The binder covers a patch of small ribosomal subunit protein uS11, from Haloarcula marismortui, where a helix runs into a loop and then a strand. The surface mixes nonpolar side chains with arginines on the helix and acidic residues in nearby loops. All structures and binding outcomes here are computed predictions and have not been measured.

The target sequence: SEETEDIWGIAHVHASFNNTIITITDQTGAETLAKSSGGTVVKQNRDEASPYAAMQMAEVVAEKALDRGVEGVDVRVRGPGGNLQTSPGPGAQATIRALARAGLEIGRIEDVTPTPHDGTRAPKNSGF

The starting binder, a nanobody: QLQLVETGGGLVKPGGSLRLSCVVSGFAFEFQNFAWVRQAPGKELEWVSSIDFDGDNKYYEDSVKGRFTISTDNAKNTLYLQMSSLKPEDTAVYYCARASAGSLRDIGKFKHWGQGTQVTVSS

Predicted complex (target, then binder):
Amino acid sequence: SEETEDIWGIAHVHASFNNTIITITDQTGAETLAKSSGGTVVKQNRDEASPYAAMQMAEVVAEKALDRGVEGVDVRVRGPGGNLQTSPGPGAQATIRALARAGLEIGRIEDVTPTPHDGTRAPKNSGF
Amino acid sequence: QLQLVETGGGLVKPGGSLRLSCVVSGFAFEFQNFAWVRQAPGKELEWVSSIDFDGDNKYYEDSVKGRFTISTDNAKNTLYLQMSSLKPEDTAVYYCARASAGSLRDIGKFKHWGQGTQVTVSS
């Protein structure tokens, strides 16, 4: 019989202009299950080779989550914010691919970048 | 909830061609690994082909190499199996499934399956 349940978390991917921070939490977001090694990522990622750095961090975080029994994650991506920022950058995409390559199942992906107050816009959920 | 729905099965003569489709919803398609698995009448499930999410790594069971091609179309959230030079022994129900990372060929580890589509190769 089915004795194993999928253990799912949420991968919070915060893609700022100069770095990417990856945290995997439980489904409520309250408990951290895995985080980048050595704490917060402070490395500058503004050179375009930094998608490679984000990929390496994602592999490490994913391995930690897998060791804790996490099988898959829904992903919440937060970009740098500001006017006209409407989608995740290449660092966020590389991060998600690296999580998948490391063995995590990828569920729904949601862009949670804060919208600037100067204009009302609808949440971007359609299509995915 | 990840959902997979196969279509495109049917009756075809030996030597013919058929393209199976698997429409996927519920998860971000472009980050999933997929497999085709078949079950001939009275036989066990048999892995046929797998593709990883970036599409550059495609794997085939020996008896279908050169005849079957697996592919994806991210814009349509659709996995395909193009079958050519079909033989009577290709007759089976074909399933698409989400393949586990690192275990693209181990059907015992697949947790998400479509309902299957019948392919019959007969004179």

Residues are numbered sequentially along each chain, not by an antibody convention. At the start, the binder's CDR1 lies against the target from I96 to I109, CDR2 meets the helix around R97 and R101, and CDR3 forms salt bridges with target D6, E71 and E105. Each candidate is made from, and compared with, the best design so far, called the incumbent.

What does A28T in CDR1 do?

It is disfavored by the calculation and is dropped. Threonine keeps alanine's backbone hydrogen bond with target G107 and its contact with I109, while adding a hydrogen bond to G107 and touching target G127 and F128. These gains do not explain the poorer result.

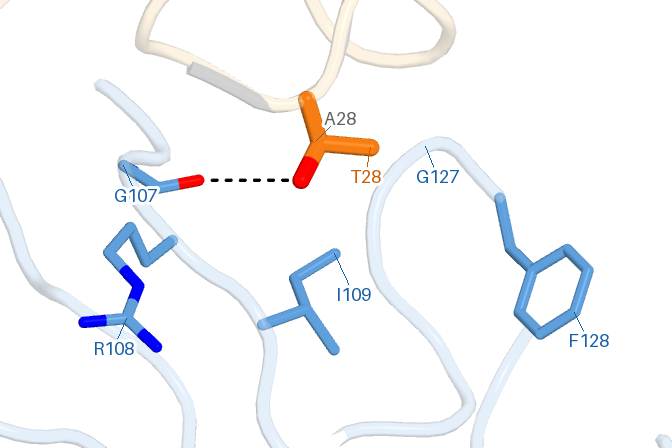
A28T near target G107, I109 and F128, with the old side chain gray, the new one orange and target residues blue. Each close-up shows one of several predicted models, with close polar atoms joined by dashes; some don't hold up in repeat predictions, and the text doesn't count them.

How does F53A in CDR2 fare?

This change is expected to hurt badly, so the incumbent stays. Phenylalanine rests against R97, A100 and R101 on the target helix, whereas the alanine candidate cannot be placed reliably on the target. The ring probably anchors CDR2 by covering A100 and the nonpolar stems of the arginines.

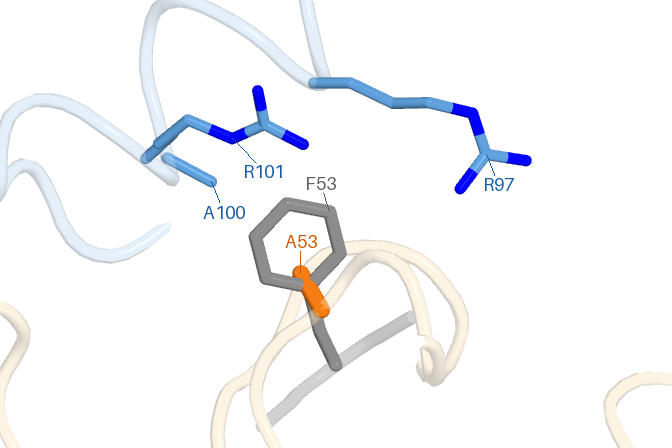
F53A beside target R97, A100 and R101.

What about D54E, next door?

The calculation favors it, and it is carried forward. Glutamate retains aspartate's salt bridge with target R101 and also leans against R97. Its extra methylene plausibly lets the acid fit this basic stretch of helix more comfortably.

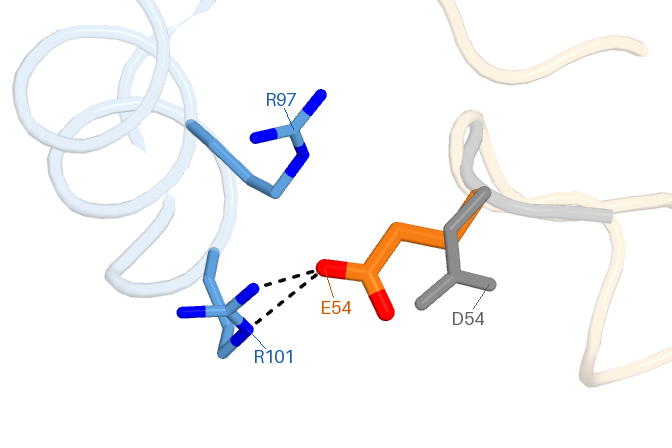
D54E beside target R97 and R101.

What happens with S100N in CDR3?

It is expected to hurt, and serine stays. Serine only grazes target E105, and asparagine only grazes G103. Nearby, binder R98 loses its salt bridge with target E105 and binder A101 comes away from G103. These losses may outweigh new hydrogen bonds to the target backbone at L104 and I106.

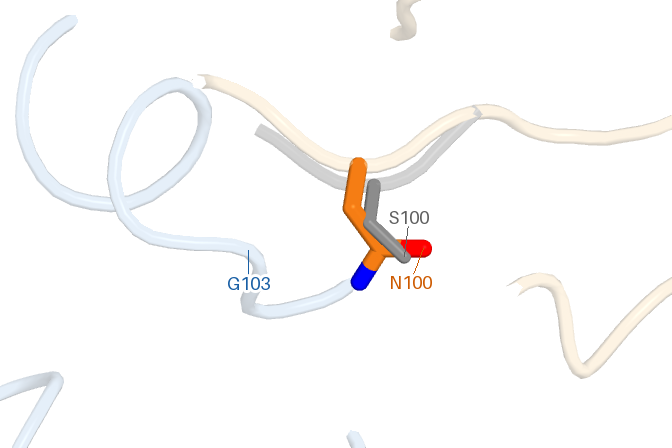
S100N near target G103, with the old binder laid onto the new pose.

And K111Q, further along CDR3?

The candidate is disfavored and set aside. Lysine forms salt bridges with target D6 and E71, while glutamine offers just a hydrogen bond to D6. Binder R98 again loses its bridge to target E105. Positive charge seems to suit this acidic edge of the site.

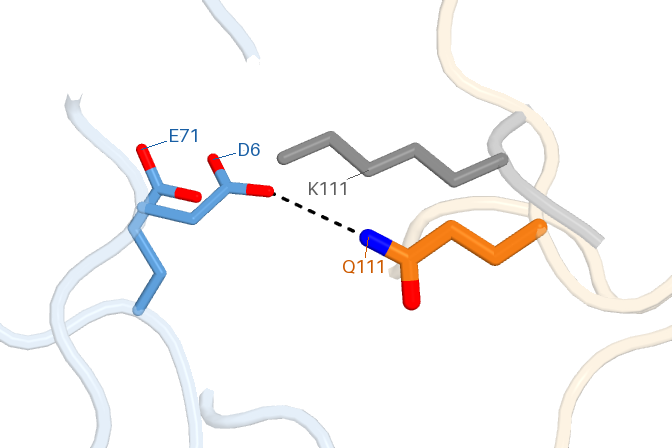
K111Q beside target D6 and E71.

What comes of combining A28P, F31Y and G102R?

Together they are expected to help, and this candidate becomes the incumbent. Proline stays against target I109 but, lacking an amide hydrogen, gives up the backbone hydrogen bond with G107. Tyrosine sits where phenylalanine did, among target I96, R97, I106 and I109. In CDR3, arginine reaches target L66 and G103, where glycine had no lasting contact. That added surface may contribute, though this candidate cannot separate the three changes.

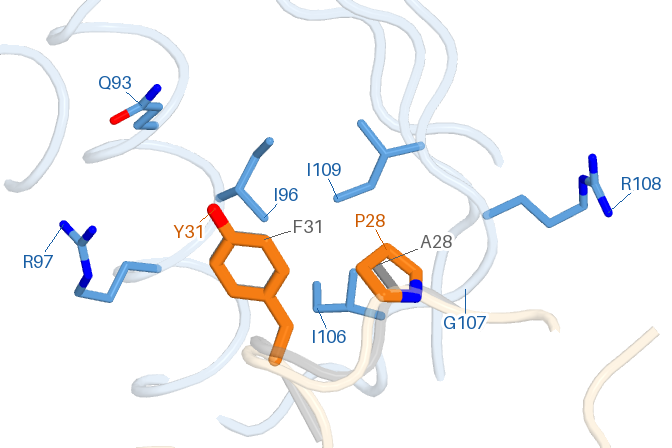
F31Y and A28P near target I96, R97, I106, G107 and I109.

How do R102G and K109G in CDR3 fare together?

They are probably disfavored, and neither is kept. Returning to glycine removes the arginine's contacts with target L66 and G103, while binder position 109 has no regular partner in either form. The lost contacts are a plausible cause, but an indirect effect of K109G cannot be excluded.

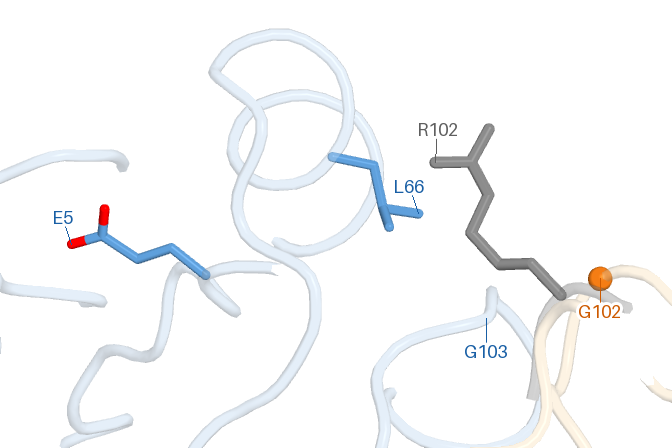
R102G near target E5, L66 and G103.

What is the effect of D52N with A101P?

The pair is favored by the calculation and joins the incumbent. Position 52 in CDR2 has no persistent contact with the target before or after. In CDR3, proline keeps alanine's contact with target G103 and extends it to E105. Proline may also stiffen the loop, although neither change is tested alone.

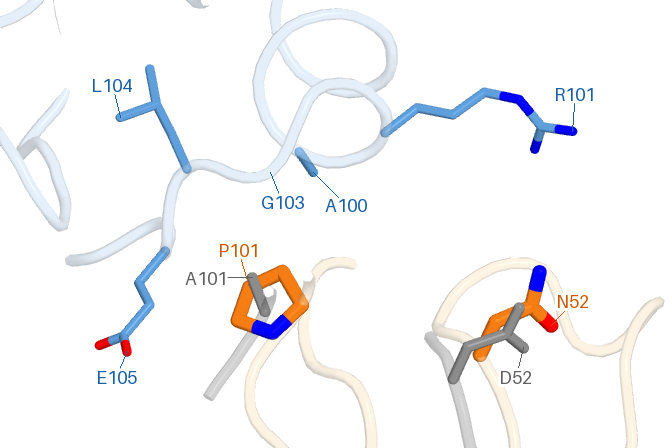
A101P and D52N near the target stretch from A100 to E105.

What if F53E, E54Q and K111T are made at once?

The calculation strongly disfavors them, and they are discarded. In the incumbent, F53 covers the helix, E54 now pairs with target R97 and R101, and K111 pairs with target D6. With the ring and those charges replaced, no dependable binding arrangement emerges. The result echoes F53A, but all three changes may share the blame.

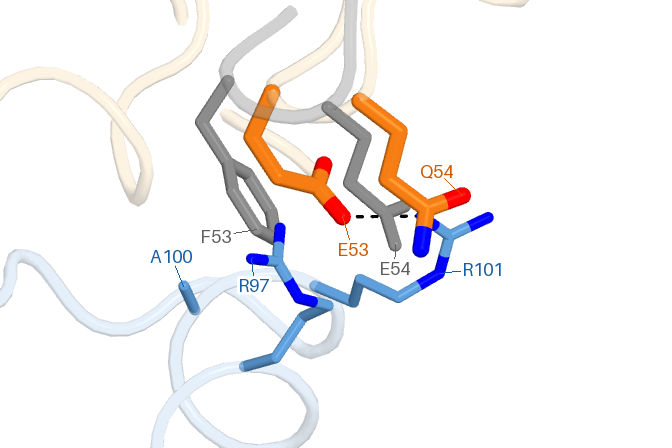
F53E and E54Q beside target R97, A100 and R101.

Where do Y31F and F34L in CDR1 lead?

They are expected to make little difference, so the incumbent stands. Either ring at binder position 31 touches target I96, R97, I106 and I109, and position 34 has no stable target contact either way. The tyrosine hydroxyl therefore looks dispensable, unless the two changes offset each other.

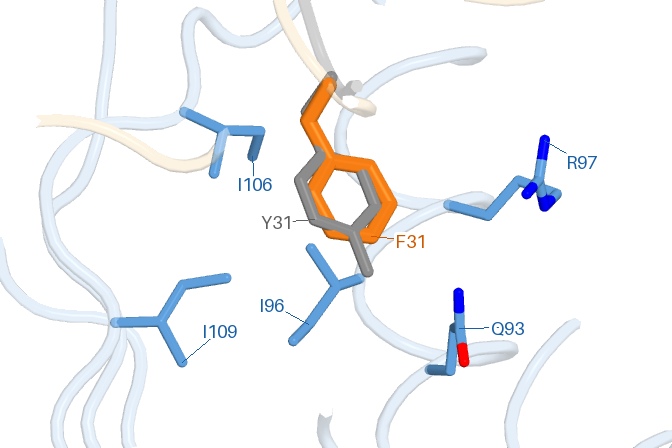
Y31F among target Q93, I96, R97, I106 and I109.

How does the design respond to P28E with F53Q?

A large loss is expected, and the pair is not retained. Glutamate touches target I109 as proline did. Glutamine keeps contact with target A100 and hydrogen-bonds to the backbone of R97, but gives up the ring's packing against R97 and R101. This again suggests that the helix prefers a broad nonpolar face, though P28E may also cost something.

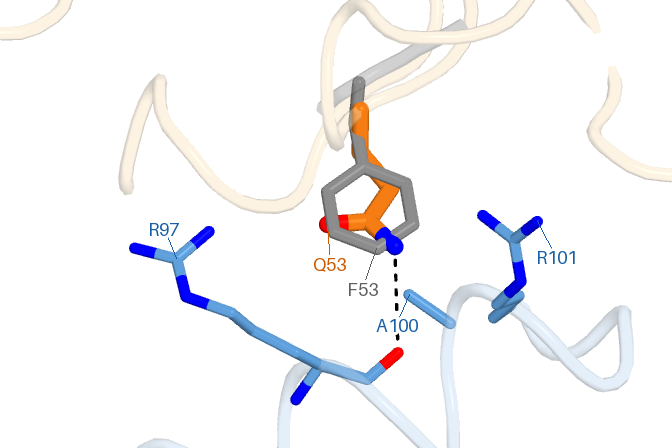
F53Q beside target R97, A100 and R101.

What follows from P28A and E54D, which restore two starting residues?

The reversal is disfavored, leaving proline and glutamate in place. Alanine still touches target I109, and aspartate still bridges to R97 and R101, so the direct contacts explain little. Elsewhere, binder F27 trades target R108 for W8, and binder R102 leaves target L66. The direction agrees with the earlier result for D54E alone.

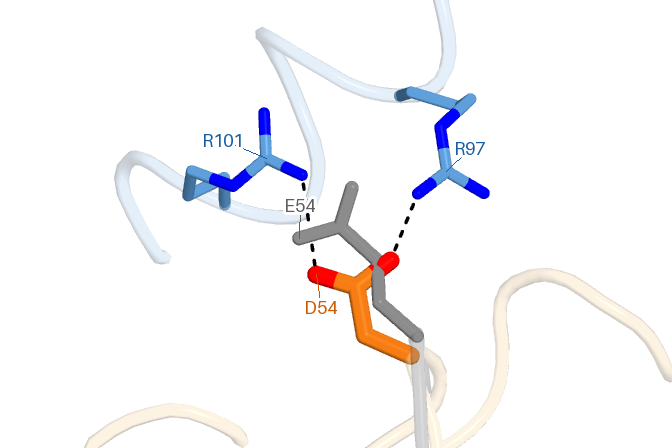
E54D beside target R97 and R101.

What does R102G do by itself?

It is expected to hurt, so arginine remains. Glycine again gives up the contacts with target L66 and G103, this time with no accompanying change. The arginine appears to contribute through reach and packing, since it shows no salt bridge.

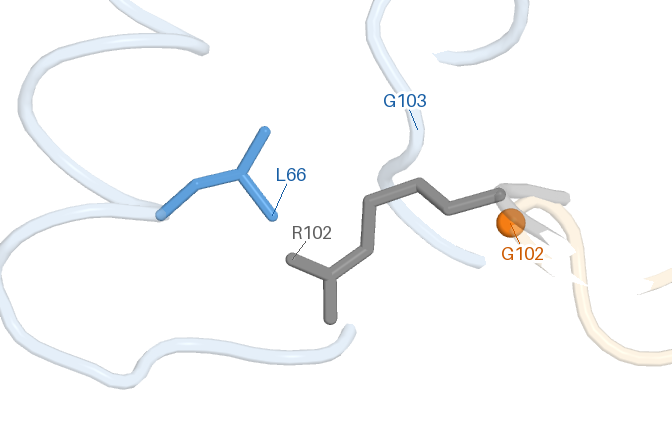
R102G beside target L66 and G103.

What about F27V, P28N and P101N together?

This candidate is heavily disfavored and is dropped. Valine loses phenylalanine's hold on target G107 and R108, and binder N28 scarcely reaches I109. The binder shifts, with its Y31 and Q32 losing target I106 and its E54 losing the bridge to R97. Binder N101 gains hydrogen bonds with target L104 and E105, apparently too little to offset the loosening of CDR1. No single change can be held responsible.

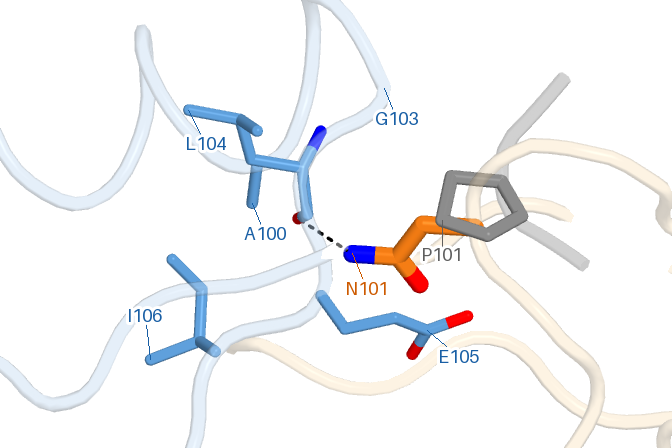
P101N near target G103, L104, E105 and I106.

How do F34L, S103A and G108R affect the design?

The calculation finds them roughly neutral, and the incumbent is unchanged. None of these binder positions, in CDR1 and CDR3, engages the target consistently before or after, which may be why the substitutions are tolerated.

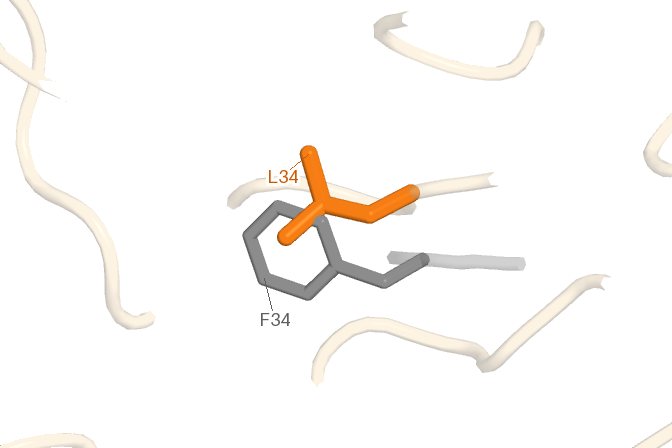
F34L, with no target residue close enough to be drawn.

Which design is best overall?

It carries A28P, F31Y, D52N, D54E, A101P and G102R. The calculation favors it greatly over the start, with moderate confidence in its predicted interface.

Its sequence: QLQLVETGGGLVKPGGSLRLSCVVSGFPFEYQNFAWVRQAPGKELEWVSSINFEGDNKYYEDSVKGRFTISTDNAKNTLYLQMSSLKPEDTAVYYCARASPRSLRDIGKFKHWGQGTQVTVSS

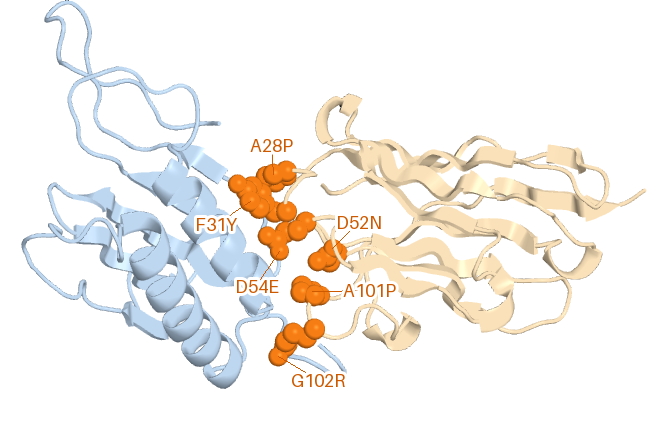
The whole final complex, with the target pale blue, the binder pale orange and side chains that differ from the start as orange spheres.

What does this target want from a binder?

The predictions favor an aromatic ring at binder position 53, lying over target R97, A100 and R101, with glutamate rather than aspartate at 54 to meet the arginines. In CDR1, the favored design holds F27 and P28 against target G107 to I109, hydrogen-bonds Q32 to the backbone of target I106, and sets a ring at 31 among the target's isoleucines, where phenylalanine and tyrosine seem to serve alike.

In CDR3, the predictions favor arginine at 102 reaching target L66 and G103, and lysine at 111 facing target D6. The favored design also keeps binder R98 paired with target E105 and places P101 against the same loop, though both new prolines are supported only in combination with other changes. The predictions argue against a small or polar residue at 53, threonine at 28, asparagine at 100, glycine at 102, loss of the charge at 111, and combinations that loosen CDR1, even when these bring new hydrogen bonds.